# Point mutations in an antibody Fv modelled against a Xanthomonadaceae membrane protein

The target was a membrane protein from Xanthomonadaceae, possibly represented by a single domain. Its site consisted mainly of strands and loops, and the binder was a 225-residue antibody Fv.

Target sequence: MAVAEAESASAAPDAATEADYRQSVSKALAKTPGVIRGIWQTQLTLVIDRSGDDAQVWPRICKEVERYPSLRTVRIQLNPRPDHDEPVRWRQCRTF

Starting heavy-chain and light-chain variable domains: VH: EVKLVESGGDLVKPGGSLKLSCAASGFTLSSYGMSWVRQTPDKRLEWVATIISENDLKYYPDSVKGRFTISRDNAKNTLYLQIDSLKSEDTAIYFCARLMDRSGKPYWGQGTSVTVSS VL: DIVMTQSPATLSVTPGDRVSLSCRASQTVYRQLHWYQQKSHESPRLLIKFATKLASGIPSRFSGSGSGSDFTLSINSVEPEDVGVYYCQNTYNPQLTFGGGTKLEIK

The predicted pose of the binder on its target:
């Protein structure tokens, strides 16, 4: 199957390439309106500090994360806005 | 009125299985994060499973991962916990709980008792 | 996992005493820390949410302070009905871990 062959060559990039993708997402998020920063807590968990509300920032975060197919199912921790007492939220852009 | 009622607790032998149920009323279960918390005989509270409402993300502590499965049936407005390969340390009262929303109100059931002994 | 450590394990007091219960997290949980009270034969009841906010229906003698990793529950004048076990809970990550509890008892 073409997907299986592509998966062995393209769907599993080496560790250095994946690190570049994660770094690229963090850099883009730092420039994203309503987002303060995105920090990779692990290779599978992205922690977002933000100033905008959920409706404003969620589409913008997912636009950046979904640029890289290997990252689109990572778990995203959305921290509350500064000085707001509200729960942390945990989401994914894609669940596949 | 929000109400959570757990059931399915029993006396079982090590290696056995149980499926716990939590019937929810007064709210739509699929709209909230839900969790199972157990209280062991020494009165410690231990979180054992969470299901997050937006994506049905499921989380477990290492002590139960692979043995416990949280799930829900939205048509029955019921949360479940499947507990397999039971060990004596799983003996506890199991509570289901609705996660705190922006209003800050959590809800707990009264619990169902699971005893694992030979 | 985030470990929540409570001290002391047991606190024996006289009604009217001012008491403080400690909860420490193994890493910052910011203000995602909540306090529960559990009386005998009851489900846990929320006392304090987000470290410092009094939950609905809770007497004003209860208060919470702290942020980050070091938190305190205070009772400014203990009543006999305050006997029970007090738990802190982290909600910063989805593991939702609890402290080991502090048992409050009357001498």
């Amino acid at each position: 199957m073409a997907v299986a062959e592509a998966e062995s060559a393209s769907a599993a990039p080496d560790a250095a390439t994946e690190a570049d993708y994660r770094q690229s997402v963090s850099k883009a998020l730092a420039k994203t309106p309503g987002v303060i920063r995105g920090i990779w807590q692990t290779q599978l968990t992205l922690v977002i500090d933000r100033s905008g509300d959920d409706a404003q920032v969620w589409p913008r975060i997912c636009k950046e994360v979904e640029r890289y197919p290997s990252l689109r199912t990572v778990r995203i921790q959305l921290n509350p806005r500064p000085d707001h007492d509200e729960p942390v939220r945990w989401r994914q852009c894609r669940t596949f | 009125e929000v109400k959570l009622v757990e059931s399915g607790g029993d006396l079982v032998k090590p290696g056995g299985s149980l499926k716990l149920s939590c019937a929810a009323s007064g709210f739509t279960l699929s709209s909230y994060g839900m969790s199972w918390v157990r209280q062991t005989p020494d009165k410690r509270l231990e979180w054992v499973a969470t299901i997050i409402s937006e994506n049905d993300l499921k989380y477990y502590p290492d002590s139960v991962k692979g043995r416990f499965t949280i799930s829900r049936d939205n048509a029955k407005n019921t949360l479940y916990l499947q507990i397999d390969s039971l060990k004596s340390e799983d003996t506890a009262i199991y509570f289901c709980a609705r996660l705190m929303d922006r209003s800050g109100k959590p809800y707990w059931g009264q619990g169902t008792s699971v005893t694992v002994s030979s | 996992d985030i470990v929540m450590t409570q001290s002391p394990a047991t606190l024996s007091v006289t009604p009217g005493d001012r008491v403080s219960l400690s909860c420490r997290a193994s890493q910052t949980v910011y203000r995602q820390l909540h306090w529960y009270q559990q009386k005998s034969h009851e489900s846990p009841r929320l006392l304090i949410k987000f470290a410092t906010k009094l939950a609905s229906g809770i007497p004003s003698r209860f208060s919470g302070s702290g942020s980050g990793s070091d938190f305190t529950l205070s009772i400014n004048s203990v009543e006999p009905e305050d006997v029970g076990v007090y738990y802190c809970q982290n909600t910063y990550n989805p593991q939702l871990t609890f402290g080991g509890g502090t048992k409050l008892e009357i001498k």

Residues were numbered sequentially along each chain, without an antibody numbering scheme. On the target, a strand segment presented Arg89, Trp90 and Arg91, preceded by a loop containing Asp85, Glu86, Pro87 and Val88. Other strand residues included Asp49, Arg75 and Gln77.

All structures were modelled, and every binding outcome was a computed prediction rather than a measurement. Each mutant was made from and compared with the parent sequence, the best design up to that point.

## 1. Light-chain proline 94 to isoleucine

Mutating light-chain proline 94 to isoleucine was predicted to make the Fv bind much less strongly. In CDR-L3, Pro94 had rested against target Trp90, but the mutant could not be placed reliably. Isoleucine is also hydrophobic, so the loss may have reflected proline's compact ring or its restraint of the backbone.

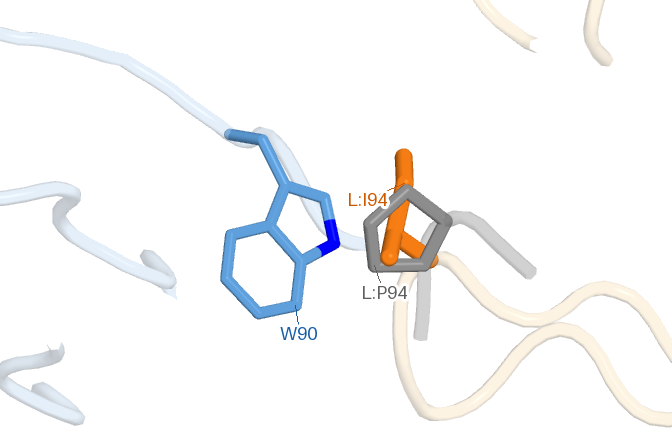
Light-chain proline 94 (gray) to isoleucine (orange), beside target Trp90 (blue). In every panel, a dashed line is a polar contact in that particular model; the text counts only contacts that most of the models share.

## 2. Light-chain tyrosine 92 to phenylalanine

With light-chain tyrosine 92 to phenylalanine, predicted binding came out far weaker than for the parent sequence. This CDR-L3 tyrosine had hydrogen-bonded to target Gln77 through both backbone and side chain. The mutant's binding mode was uncertain. Since only the hydroxyl was removed, that group probably helped secure the loop against the target.

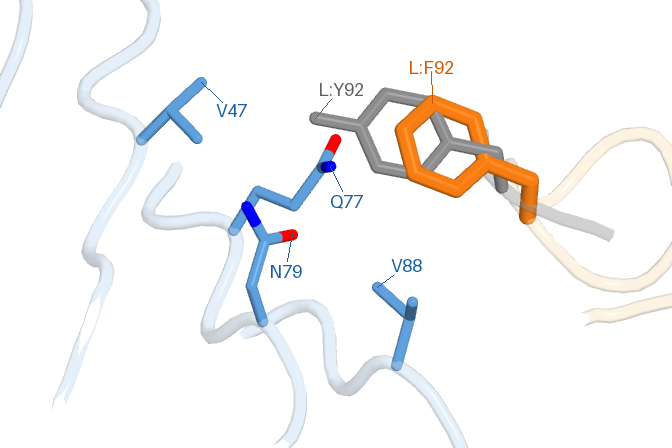
Light-chain tyrosine 92 to phenylalanine, with target Val47, Gln77, Asn79 and Val88.

## 3. Heavy-chain leucine 57 to isoleucine

When heavy-chain leucine 57 was changed to isoleucine, predicted binding went down. Leu57, in CDR-H2, had lain against target Arg75, Arg91 and Gln92, and no dependable arrangement emerged for the mutant. The two isomers differ in where they branch, suggesting that shape mattered among these long target side chains.

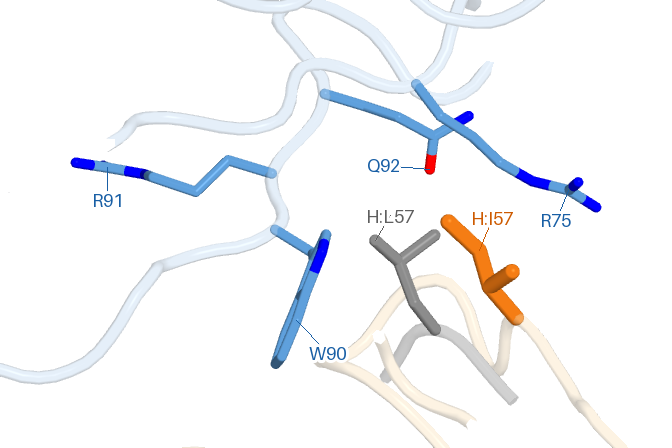
Heavy-chain leucine 57 to isoleucine, with target Arg75, Trp90, Arg91 and Gln92.

## 4. Light-chain proline 94 to threonine

An Fv carrying light-chain proline 94 to threonine was expected to bind far less strongly. The model gave no trustworthy replacement for the proline's contact with target Trp90. Threonine is smaller and more polar than isoleucine yet fared similarly, pointing to the missing proline ring as the likely common cause.

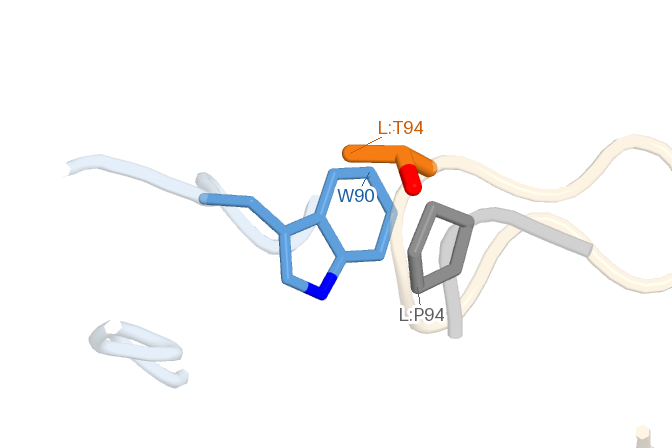
Light-chain proline 94 to threonine, superimposed on the parent pose beside target Trp90.

## 5. Light-chain threonine 91 to serine

With light-chain threonine 91 to serine, computed binding was much weaker. Thr91, in CDR-L3, had only grazed target Val88 and Trp90, and the mutant's position was unresolved. Such marginal contacts did not explain the loss, although the missing methyl group may have supported the loop.

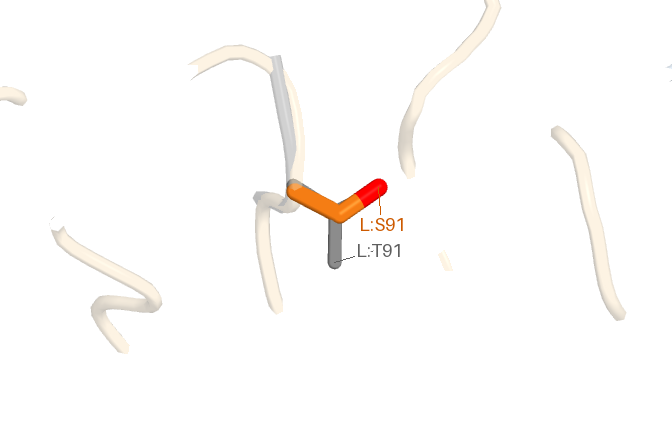
Light-chain threonine 91 to serine, with no target residue near enough to be drawn.

## 6. Heavy-chain glutamate 54 to glycine

When heavy-chain glutamate 54 was mutated to glycine, predicted binding fell sharply. Glu54, in CDR-H2, had formed a salt bridge with target Arg89, whereas the mutant lacked a well-defined complex. Glycine removes the carboxylate and frees the backbone, and either change could have weakened the hold on this basic patch.

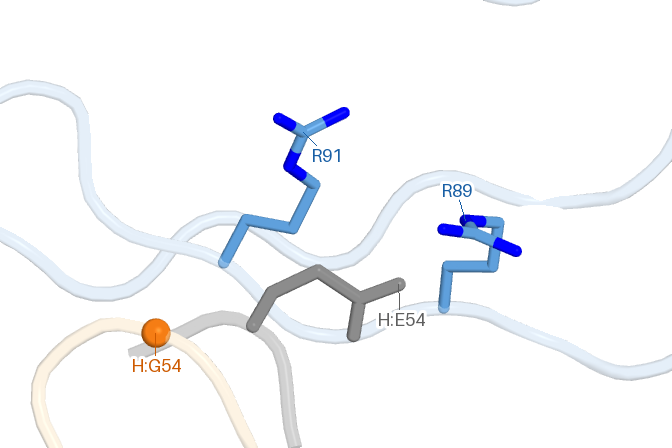
Heavy-chain glutamate 54 to glycine, superimposed on the parent pose with target Arg89 and Arg91.

## 7. Heavy-chain leucine 57 to tyrosine

Changing heavy-chain leucine 57 to tyrosine was predicted to make the Fv bind much less strongly. The leucine's fit against target Arg75, Arg91 and Gln92 gave way to an uncertain placement. Aromatic rings can stack on arginine, but this position apparently suited leucine's shape better than either a larger ring or isoleucine's earlier branch.

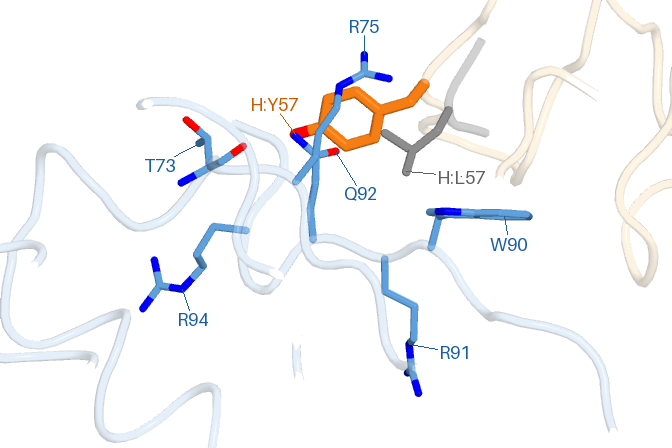
Heavy-chain leucine 57 to tyrosine, superimposed on the parent pose near target Arg75, Trp90, Arg91 and Gln92.

## 8. Light-chain tyrosine 30 to arginine

With light-chain tyrosine 30 to arginine, predicted binding came out far stronger than for the parent sequence. Tyr30, in CDR-L1, had made no persistent target contact, whereas Arg30 formed a salt bridge with target Asp49. The long, positively charged side chain probably added an anchor without sacrificing an existing one. This mutant became the parent sequence.

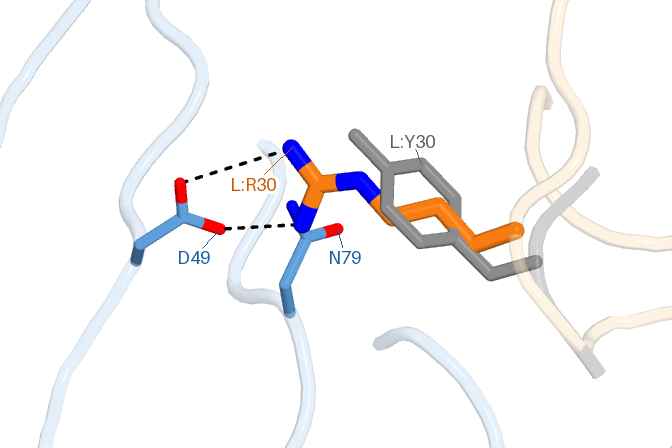
Light-chain tyrosine 30 to arginine, with target Asp49 and Asn79.

## 9. Light-chain threonine 91 to valine

When light-chain threonine 91 was changed to valine, computed binding dropped steeply. Threonine had brushed target Val88 and Trp90, and valine brushed only Trp90, a difference too small to explain the result. Serine had kept the hydroxyl and valine kept the branched shape, so both features may have been needed within the Fv.

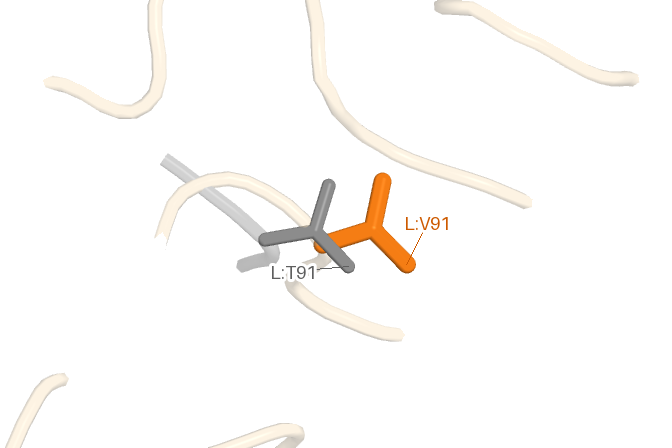
Light-chain threonine 91 to valine, with no target residue close enough to appear.

## 10. Light-chain tyrosine 92 to isoleucine

Mutating light-chain tyrosine 92 to isoleucine was expected to make the Fv bind far less strongly. In the Arg30 parent, Tyr92 kept its backbone hydrogen bond to target Gln77, hydrogen-bonded to target Asn79, and lay against Asn79 and Val88. The mutant could not be positioned with confidence. Isoleucine presumably lacked the necessary reach and polar tip.

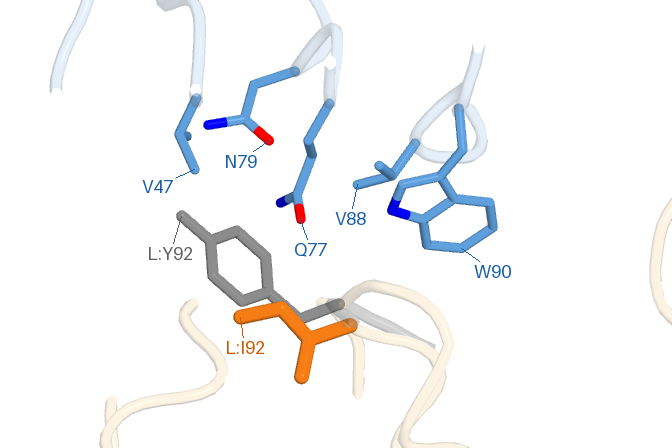
Light-chain tyrosine 92 to isoleucine, superimposed on the parent pose near target Gln77, Asn79 and Val88.

## 11. Light-chain proline 94 to phenylalanine

With light-chain proline 94 to phenylalanine, modelled binding was much weaker. Proline had again sat against target Trp90, and no reliable aromatic pairing took its place. Aliphatic, polar and aromatic replacements had now all been unfavorable, consistent with a need for proline's particular geometry.

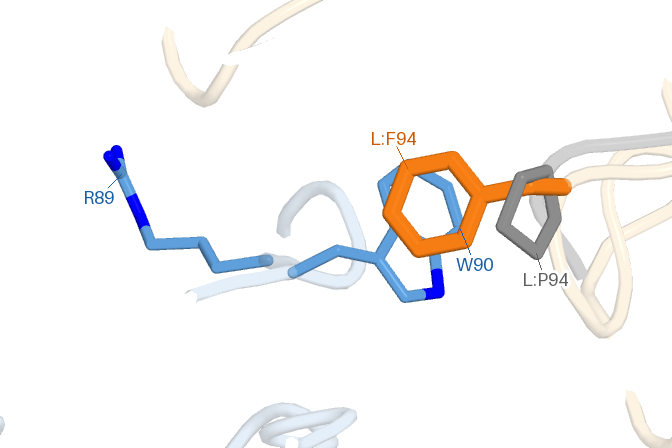
Light-chain proline 94 to phenylalanine, superimposed on the parent pose with target Arg89 and Trp90.

## 12. Light-chain phenylalanine 50 to arginine

When light-chain phenylalanine 50 was mutated to arginine, predicted binding went down substantially. Phe50, in CDR-L2, had lain along target Asp85, Glu86 and Pro87, and the mutant's orientation was unclear. Although this target loop is acidic, a positive charge apparently could not substitute for the flat surface of the ring.

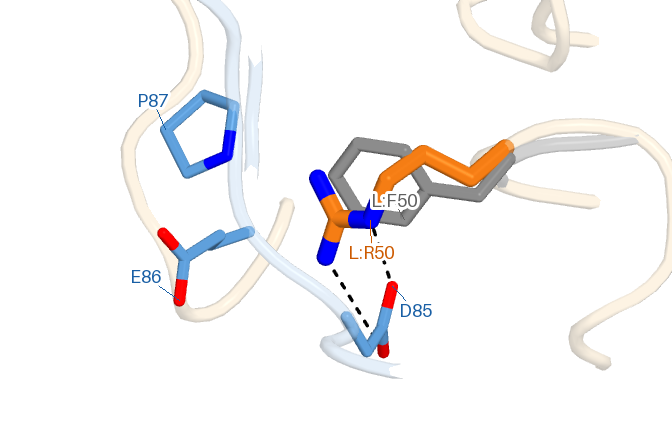
Light-chain phenylalanine 50 to arginine, with target Asp85, Glu86 and Pro87.

## 13. Light-chain phenylalanine 50 to asparagine

An Fv carrying light-chain phenylalanine 50 to asparagine was predicted to bind much less strongly. No dependable contacts could be assigned in place of those with target Asp85, Glu86 and Pro87. A short neutral amide thus fared like a long cation, suggesting that the broad nonpolar ring was what mattered.

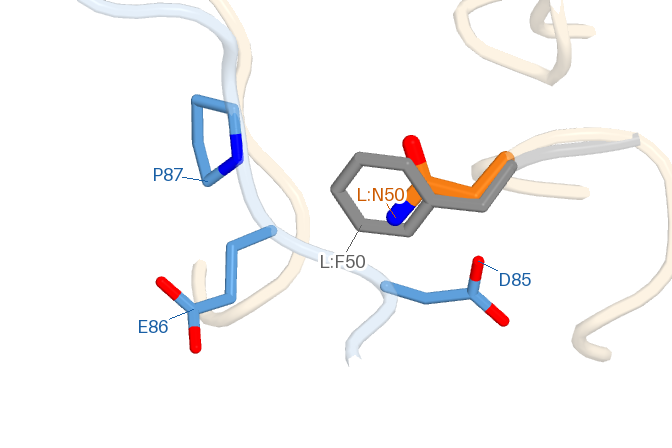
Light-chain phenylalanine 50 to asparagine, superimposed on the parent pose with target Asp85, Glu86 and Pro87.

## 14. Light-chain leucine 96 to phenylalanine

With light-chain leucine 96 to phenylalanine, predicted binding came out about equal to that of the parent sequence. Leu96, in CDR-L3, had no consistent target contact. Phe96 reached target Trp90, which also gained a contact with heavy-chain Leu57. The added packing brought no evident benefit, perhaps because the tryptophan was already well covered. The mutation was not retained.

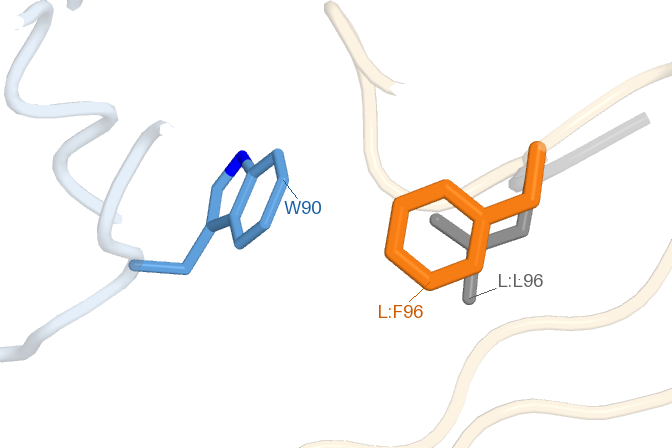
Light-chain leucine 96 to phenylalanine, beside target Trp90.

## 15. Light-chain asparagine 93 to threonine

When light-chain asparagine 93 was changed to threonine, predicted binding went up. Both side chains only skimmed target Trp90, so the contacts did not explain the gain. A branched threonine may have steadied CDR-L3 between Tyr92 and Pro94. This mutant, which also carried light-chain Arg30, became the parent sequence.

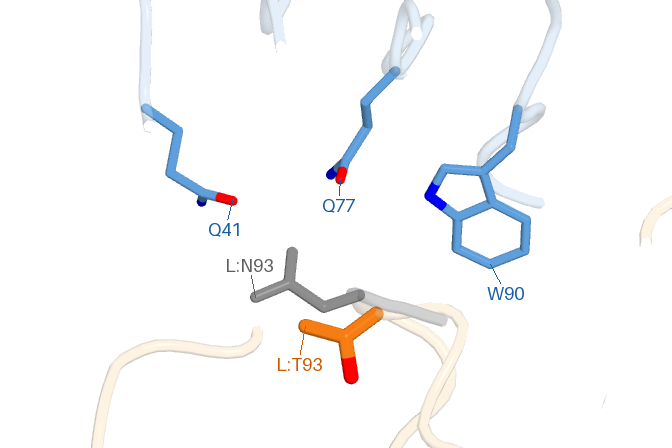
Light-chain asparagine 93 to threonine, with target Gln41, Gln77 and Trp90.

## 16. Light-chain tyrosine 92 to arginine

Mutating light-chain tyrosine 92 to arginine was expected to make the Fv bind far less strongly. Tyrosine had engaged target Gln77, Asn79 and Val88, while the mutant's binding mode remained undetermined. Arginine offers length and hydrogen-bond donors, but together with phenylalanine and isoleucine it suggested that this position needed both ring and hydroxyl.

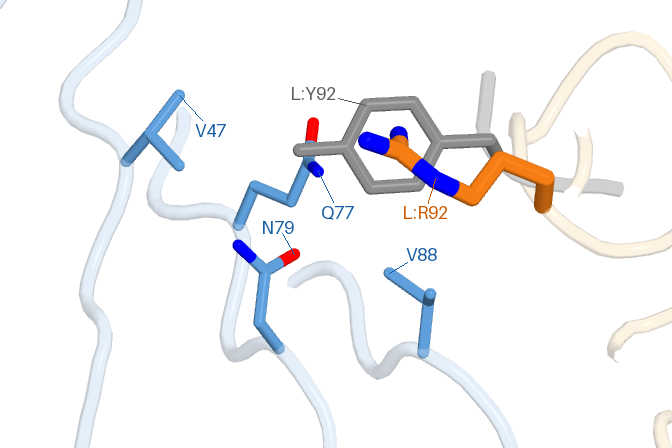
Light-chain tyrosine 92 to arginine, with target Val47, Gln77, Asn79 and Val88.

## 17. Light-chain lysine 53 to tyrosine

With light-chain lysine 53 to tyrosine, computed binding was weaker than for the parent sequence. Lys53, in CDR-L2, had leaned on target Asp85 and formed a salt bridge with it. Tyr53 kept the close contact but offered a hydrogen bond instead. The neutral hydroxyl was probably a poorer partner for the carboxylate than lysine's positive charge.

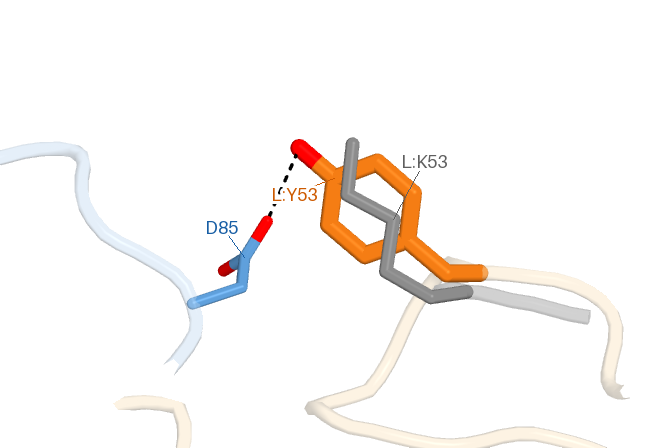
Light-chain lysine 53 to tyrosine, beside target Asp85.

## 18. Heavy-chain isoleucine 52 to leucine

When heavy-chain isoleucine 52 was changed to leucine, predicted binding stayed essentially flat. Both side chains at this CDR-H2 position nestled against target Trp90. Unlike heavy-chain position 57, it tolerated either isomer, presumably because each supplied a similar nonpolar surface. The parent sequence was kept.

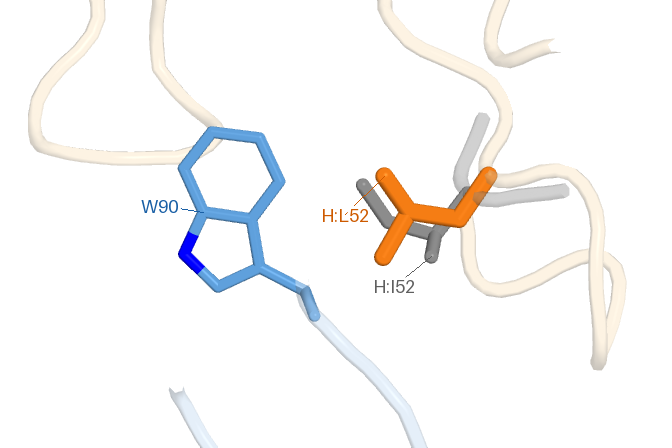
Heavy-chain isoleucine 52 to leucine, beside target Trp90.

## Final design and interface preferences

The best design was mutant 15, combining light-chain tyrosine 30 to arginine with light-chain asparagine 93 to threonine. It was predicted to bind far more strongly than the starting Fv, and its interface was modelled with confidence.

Final sequence: VH: EVKLVESGGDLVKPGGSLKLSCAASGFTLSSYGMSWVRQTPDKRLEWVATIISENDLKYYPDSVKGRFTISRDNAKNTLYLQIDSLKSEDTAIYFCARLMDRSGKPYWGQGTSVTVSS VL: DIVMTQSPATLSVTPGDRVSLSCRASQTVRRQLHWYQQKSHESPRLLIKFATKLASGIPSRFSGSGSGSDFTLSINSVEPEDVGVYYCQNTYTPQLTFGGGTKLEIK

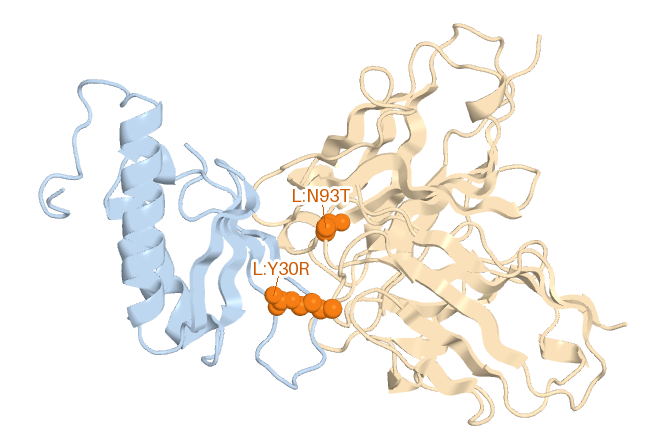
The final complex, with the target in pale blue, the Fv in pale orange and side chains differing from the start as orange spheres.

The predictions favored complementary charges at several parts of the site. Light-chain Arg30 paired with target Asp49, and light-chain Arg31 and Lys53 with target Asp85. Heavy-chain Glu54 paired with target Arg89 and, in the final model, Arg91. Of these binder residues, only Arg31 went untested.

They also favored specific shapes. Target Trp90 was covered by light-chain Pro94 and an aliphatic side chain, isoleucine or leucine, at heavy-chain position 52. The target loop from Asp85 to Pro87 suited light-chain Phe50, while target Gln77, Asn79 and Val88 suited light-chain Tyr92, with its ring and hydroxyl. Leucine was preferred at heavy-chain position 57, against target Arg75 and Gln92. Threonine was preferred at light-chain positions 91 and 93 despite minimal target contact.

The predictions argued against removing salt bridges, replacing light-chain Tyr92 or Pro94, or exchanging light-chain Phe50 for a polar or charged residue, and they showed no advantage from extra bulk against target Trp90. They most favored keeping the existing fit while placing a complementary charge at a previously unengaged position.